Client: What is the target, and where does the binder sit on it?

Consultant: It is bS20, a protein of the small ribosomal subunit. Our nanobody is modelled against a largely helical surface rich in arginine and lysine, with one glutamate among several nonpolar side chains. Every structure and binding verdict here comes from computation, not from experiment.

Client: The target sequence is: MPNIKSAIKRTKTNNERRVHNATIKSAMRTAIKQVEASVANNEADKAKTALTEAAKRIDKAVKTGLVHKNTAARYKSRLAKKVNGLSA

The starting nanobody, numbered sequentially along its chain, is: QVQLQESGGGLVQPGGSLRLSCAASGLISSINDMSWYRQAPGKERELVATTFAFSGGTQYADSVKGRFTISRDNAKNTVSLQMNSLKPEDTAVYYCNLEDFGDRDDYDYWGQGTQVTVSS

Co-folded model of the target and the binder:
């Protein structure tokens, strides 16, 4: 175990990283929920705008290592399919 | 491998009700869409109802809104479709669909379908 002062610093740094990563994931999930809501309400223009925002948040999650690149591609593809199915 | 098993189809008179059920088994993440689609003879498969993976919200085709209710039991990975006030135009094969959002290669799964016939 590191000394008490070193352990306290490491704990604060780890907690700050955990909160930051949770914020990125939360923003991504919120953006995805917005796509789903727009699709549920059959609001094609809002859904396209929400899809663009979700893609940005998903890409940020990839860059920070929170989501794998292949998983992000699948999220985007599934969301795009839902949006493209509107007004069909 | 994910397997979907539909049940509850059958023959019913106009105005009647049926409840479809779909049980998902296999290695499934906790985040997935579960949906019902249907395909009538000579027509393209259409979405009937869905439950969304992230919000838990639902969506219905306009043709069934107010008559059909989708519900989900996350503990059992089971989705049900309560179909009320059935009409002859609801006659179709109904398919259960699961889109799994986990980190897996295969994540779009379909059941074999169950026949619903609305006829006098």

Its Glu99, in CDR3, only grazes the target's Arg78. Which binds more tightly, this parent sequence or a design changing Glu99 to Pro?

Consultant: The parent sequence is predicted to. The proline design has no reliable pose. Proline restricts the backbone and lacks an amide hydrogen, so it may distort the loop.

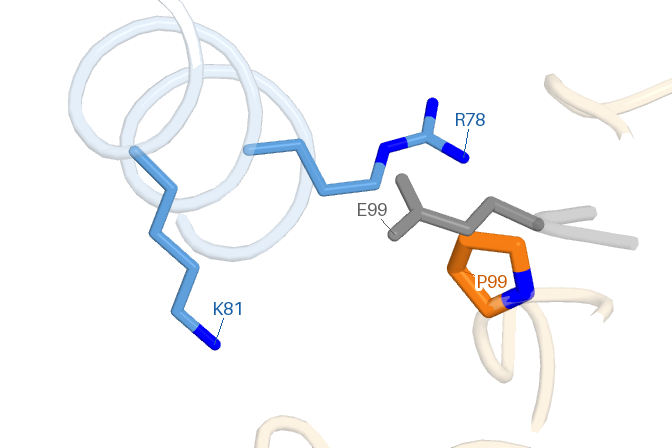
Glu99 to Pro near the target's Arg78 and Lys81, with the old side chain gray, the new one orange and target residues blue. These views use one predicted model apiece and draw its polar contacts as dashes; some don't hold up in repeat predictions, and the text doesn't count them.

Client: Asp33 in CDR1 forms a salt bridge with the target's Lys82 but lies near the like-charged Glu36. What would you expect from Asp33 to Ile?

Consultant: Expect weaker binding, with no dependable pose. Losing the salt bridge probably costs more than relieving the repulsion gains.

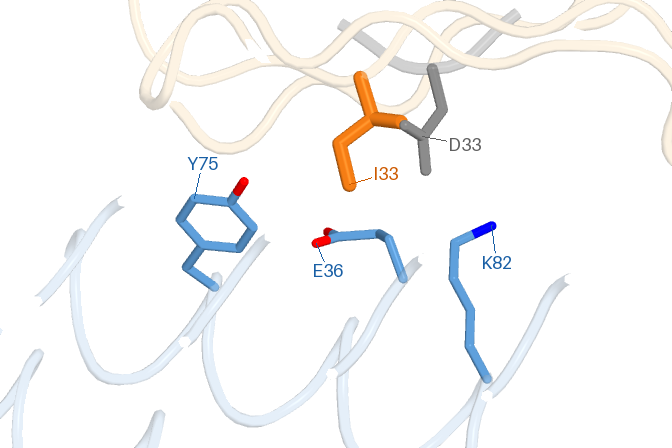
Asp33 to Ile, with the target's Glu36, Tyr75 and Lys82.

Client: Phe101 in CDR3 rests against the target's Tyr75 and Arg78. Should I expect Phe101 to Lys to boost binding?

Consultant: No, expect a decline. The model cannot place this design confidently. Lysine gives up a flat packing surface and brings positive charge toward an arginine, and either could hurt.

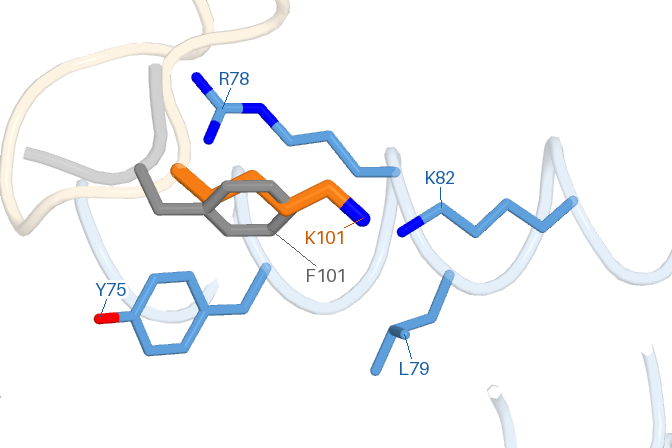
Phe101 to Lys, overlaid on the parent's pose, with the target's Tyr75, Arg78, Leu79 and Lys82.

Client: Return to Asp33, the partner of the target's Lys82. Does Asp33 to Val improve, impair or maintain binding?

Consultant: It is predicted to impair it, and the pose is uncertain. Valine is smaller than isoleucine but equally unable to pair with lysine, so bulk alone seems an unlikely explanation.

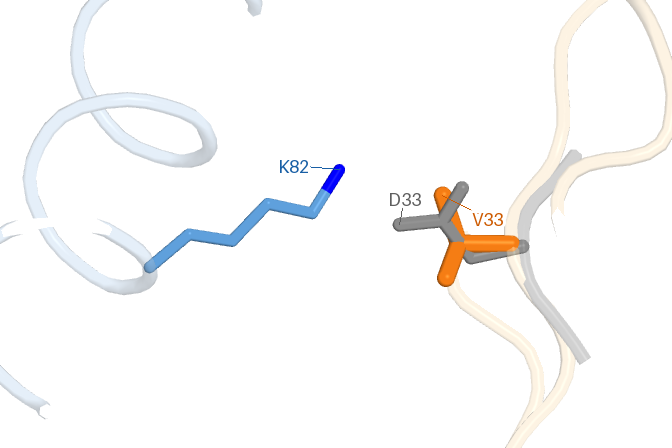
Asp33 to Val, overlaid on the parent's pose, with the target's Lys82.

Client: Phe52 in CDR2 lies against the target's Glu36, Val39, Ala40 and Lys82. How does Phe52 to Ser compare with the parent sequence?

Consultant: The parent sequence should bind more tightly, by prediction. No convincing pose emerges. Serine is probably too small and polar to cover the valine, the alanine and the carbon stems of the charged residues.

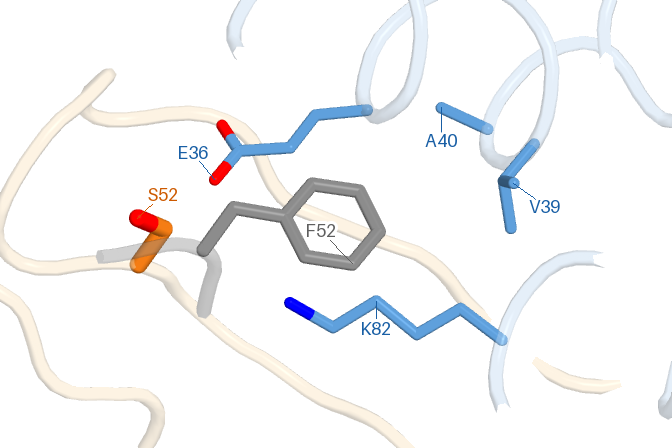
Phe52 to Ser, overlaid on the parent's pose, with the target's Glu36, Val39, Ala40 and Lys82.

Client: What would you expect from Asp33 to Ser, putting a polar group where the salt bridge to the target's Lys82 sits?

Consultant: Expect weaker binding, again without a settled pose. Isoleucine, valine and serine all lack the negative charge, which suggests that the carboxylate is what counts.

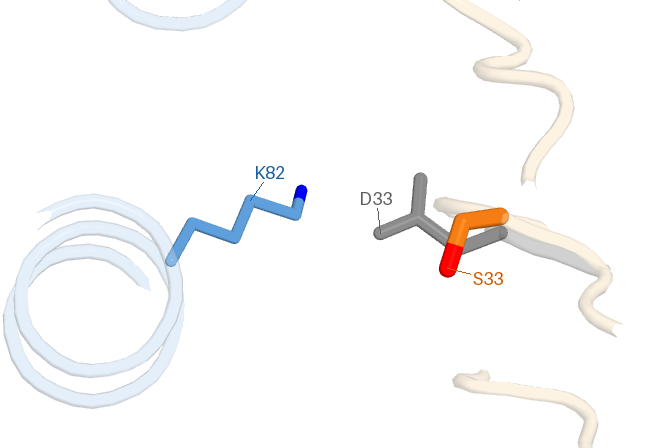
Asp33 to Ser, overlaid on the parent's pose, with the target's Lys82.

Client: Glu99 still makes only glancing contact with the target's Arg78. Should I expect Glu99 to Gln to boost binding?

Consultant: Yes, a boost is predicted, and this becomes the parent sequence. Gln99 hydrogen-bonds to Arg78 and packs against it, while the backbone of the binder's Gly102 gains a hydrogen bond to the target's Arg74. The amide may help the loop settle against the helix.

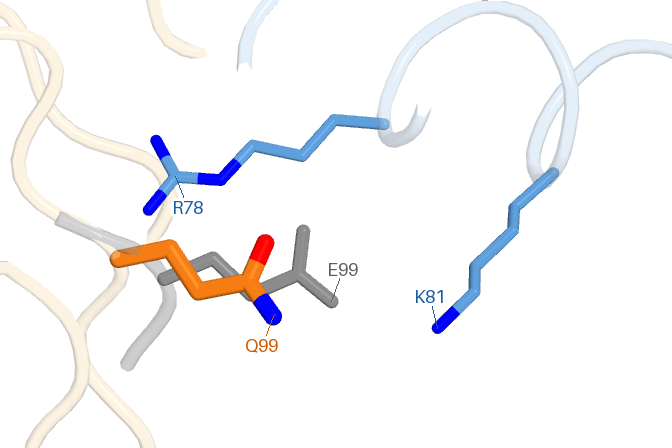
Glu99 to Gln, with the target's Arg78 and Lys81.

Client: Now take Gln99 to Glu together with Asp105 to Tyr. Gln99 has that hold on Arg78, while Asp105 has no consistent target contact. Is binding improved, impaired or maintained?

Consultant: It is predicted to be maintained, so the parent sequence stays. Glu99 now packs on the target's Arg78 and forms salt bridges with it and Lys81, while Tyr105 finds no steady partner. Glutamate can evidently engage here too, but the two replacements' effects cannot be separated.

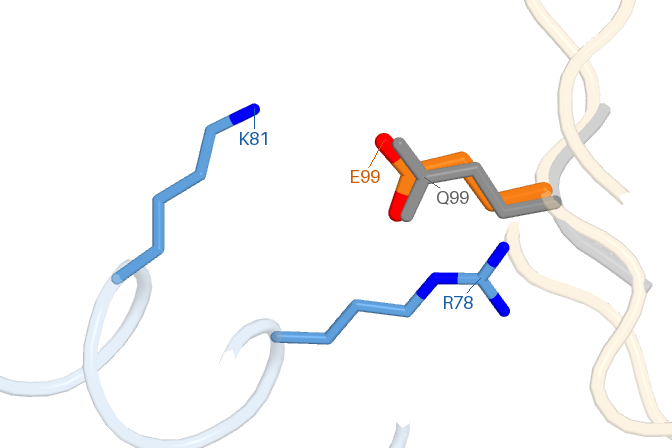
Gln99 to Glu, with the target's Arg78 and Lys81.

Client: Asp106 in CDR3 also has no lasting contact with the target. Which binds more tightly, the parent sequence or Asp106 to Ser?

Consultant: The prediction favors the parent sequence, and the serine design's pose is unresolved. Direct contacts do not explain this. The aspartate might support the loop's shape or complement the target's positive charge from a distance.

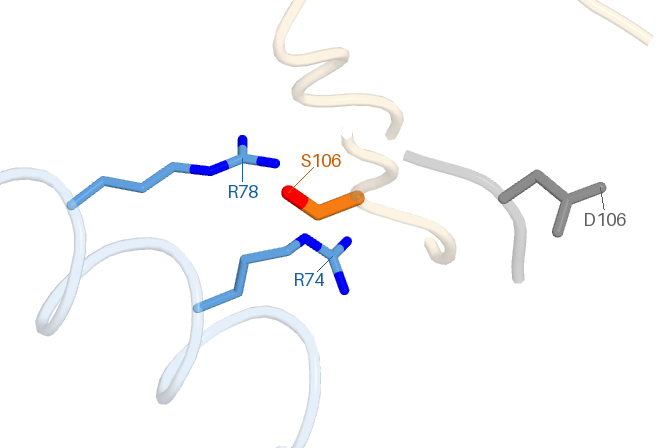
Asp106 to Ser, overlaid on the parent's pose, with the target's Arg74 and Arg78.

Client: Phe52 still covers the target's Glu36, Val39, Ala40 and Lys82. What would you expect from Phe52 to Glu?

Consultant: Expect much weaker binding, with no trustworthy pose. Although glutamate could in principle pair with Lys82, it would bring negative charge near Glu36. Like serine, it also probably leaves the nonpolar patch poorly covered.

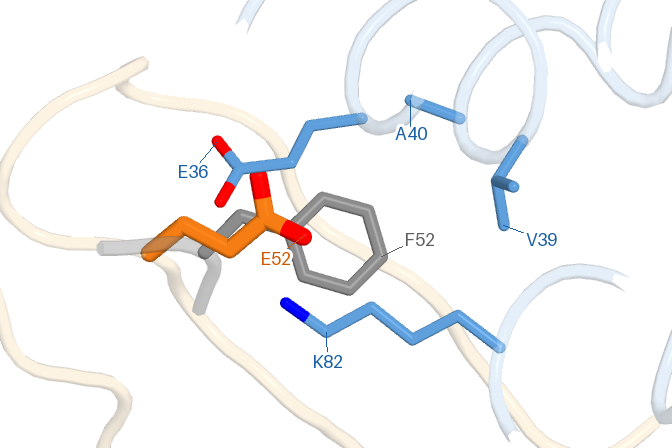
Phe52 to Glu, overlaid on the parent's pose, with the target's Glu36, Val39, Ala40 and Lys82.

Client: Ser55 in CDR2 sits against the target's Glu36 and hydrogen-bonds to it through both backbone and side chain. Should I expect Ser55 to Thr to boost binding?

Consultant: No, expect a steep decline. The model finds no secure placement. Threonine keeps the hydroxyl, but its extra methyl may crowd the site or shift the backbone, upsetting those bonds.

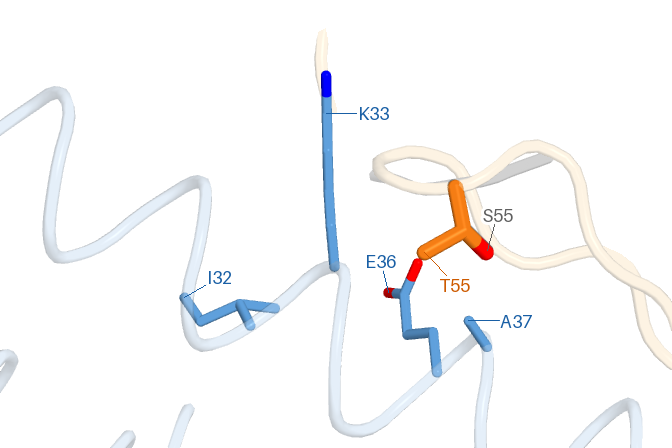
Ser55 to Thr, overlaid on the parent's pose, with the target's Ile32, Lys33, Glu36 and Ala37.

Client: Phe101 packs against the target's Tyr75 and Arg78, and now has a backbone hydrogen bond to Tyr75. What is your estimate for Phe101 to Trp?

Consultant: Predicted binding improves greatly, making this the parent sequence. Trp101 keeps those contacts and also reaches the target's Leu79. The larger ring probably fills more of a nonpolar surface that lysine suits poorly.

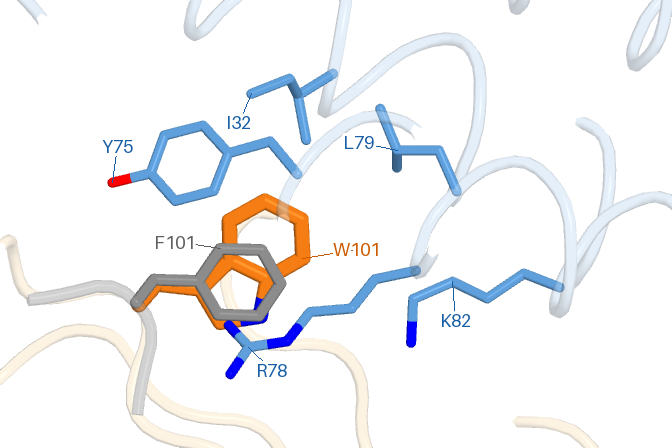
Phe101 to Trp, with the target's Ile32, Tyr75, Arg78, Leu79 and Lys82.

Client: Ile31 in CDR1 brushes the target's Arg29, and Arg104 in CDR3 brushes its Arg74. Which binds more tightly, the parent sequence or a design with Ile31 to Asp and Arg104 to Ser?

Consultant: The new design is predicted to, and both replacements carry forward. Asp31 forms a salt bridge with Arg29, while Ser104 still only skims Arg74. The binder's Gln59 gains a hydrogen bond to the backbone of the target's Lys82, and Trp101 now touches the target's Ile32. Both replacements make the binder more negative, which plausibly suits this basic surface, but neither can be credited alone.

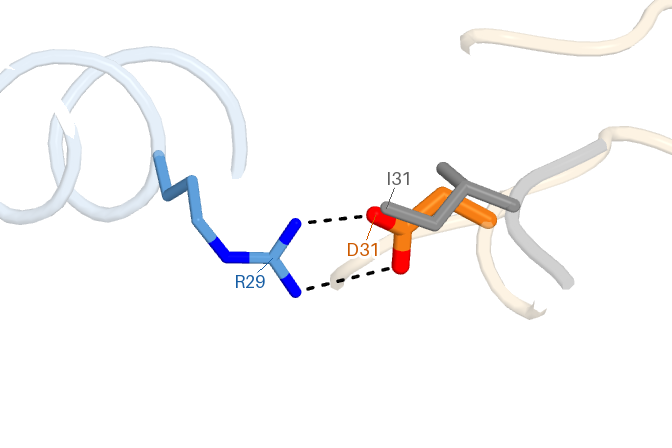
Ile31 to Asp, with the target's Arg29.

Client: Phe52 keeps its contacts with the target's Glu36, Val39, Ala40 and Lys82. What would you expect from Phe52 to Ser in this parent sequence?

Consultant: Expect far weaker binding, and no credible pose. The gains elsewhere apparently cannot substitute for the ring's packing.

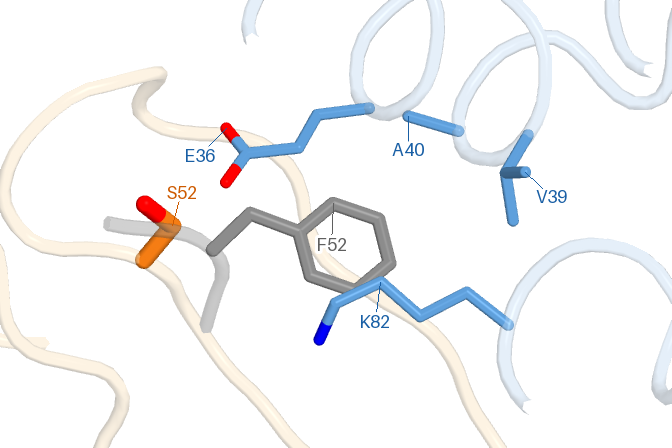
Phe52 to Ser, overlaid on the parent's pose, with the target's Glu36, Val39, Ala40 and Lys82.

Client: Phe54 in CDR2 lies along the target's Arg29, Ile32, Lys33 and Glu36, with a backbone hydrogen bond to Glu36. Should I expect Phe54 to His to boost binding?

Consultant: No, expect about the same binding, so Phe54 stays. Histidine keeps those contacts and adds a hydrogen bond to Glu36, but the backbone of the binder's Ala53 loses its own bond to that glutamate. The gain and loss may cancel.

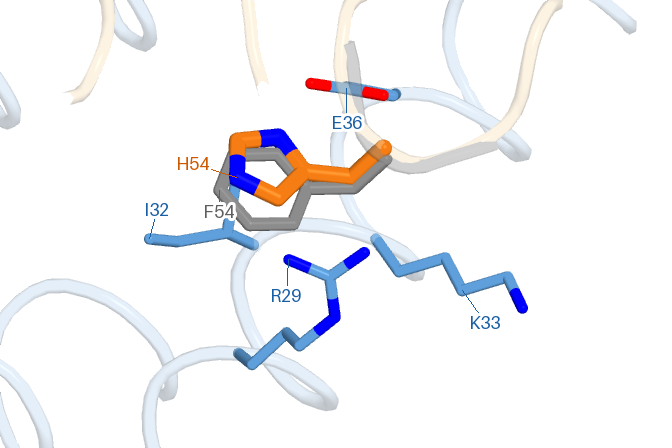
Phe54 to His, with the target's Arg29, Ile32, Lys33 and Glu36.

Client: Asp31 has its salt bridge with the target's Arg29. Does Asp31 to Tyr improve, impair or maintain binding?

Consultant: It is predicted to maintain it, and the parent sequence keeps Asp31. Tyr31 packs against Arg29 instead, and the binder's Gln99 picks up packing on the target's Arg78. Arginine can partner either a carboxylate or an aromatic ring, which may explain the even trade.

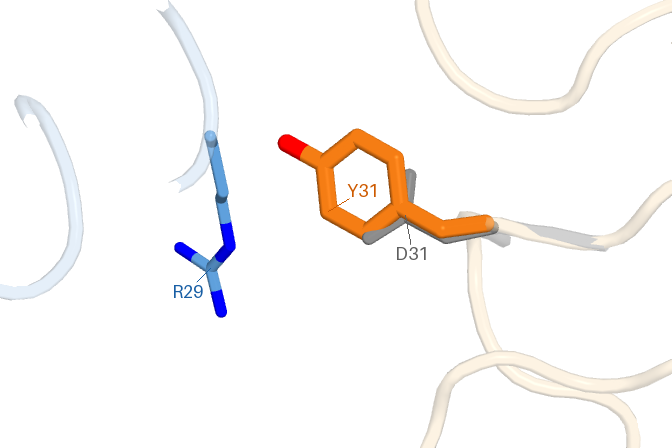
Asp31 to Tyr, with the target's Arg29.

Client: Which design is best overall?

Consultant: The one carrying Ile31 to Asp, Glu99 to Gln, Phe101 to Trp and Arg104 to Ser. Its predicted binding is far better than the start's, and its interface is modelled with confidence.

Its sequence is: QVQLQESGGGLVQPGGSLRLSCAASGLISSDNDMSWYRQAPGKERELVATTFAFSGGTQYADSVKGRFTISRDNAKNTVSLQMNSLKPEDTAVYYCNLQDWGDSDDYDYWGQGTQVTVSS

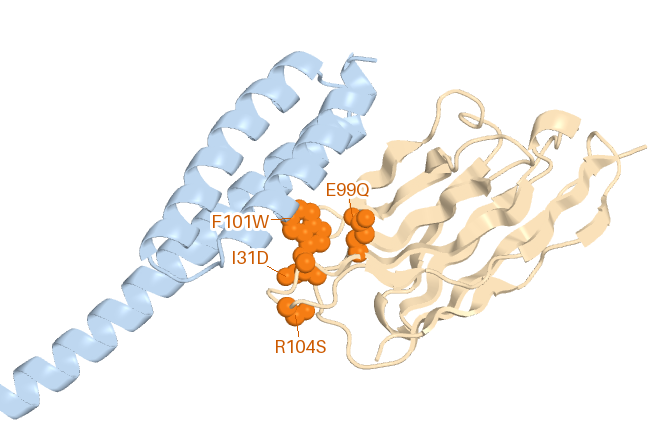
The final complex, with the target pale blue, the binder pale orange and the side chains that differ from the start as orange spheres.

Client: What does this target want from a binder?

Consultant: The predictions favor two aromatic anchors: the binder's Phe52 over the target's Val39 and Ala40, and Trp101 against its Ile32, Tyr75, Arg78 and Leu79. They favor hydrogen bonds from the binder's Ala53, Phe54 and Ser55 to the target's Glu36, with serine preferred to threonine at 55. The binder's Asp33 should keep its charge opposite the target's Lys82, and glutamine is favored at 99, facing the target's Arg78.

There is latitude at binder position 31, where aspartate and tyrosine fare alike, and at 54, where phenylalanine and histidine do. The predictions argue against small or charged residues at 52, lysine at 101, proline at 99 and neutral residues at 33. They also favor keeping Asp106, even though it has no steady contact with the target.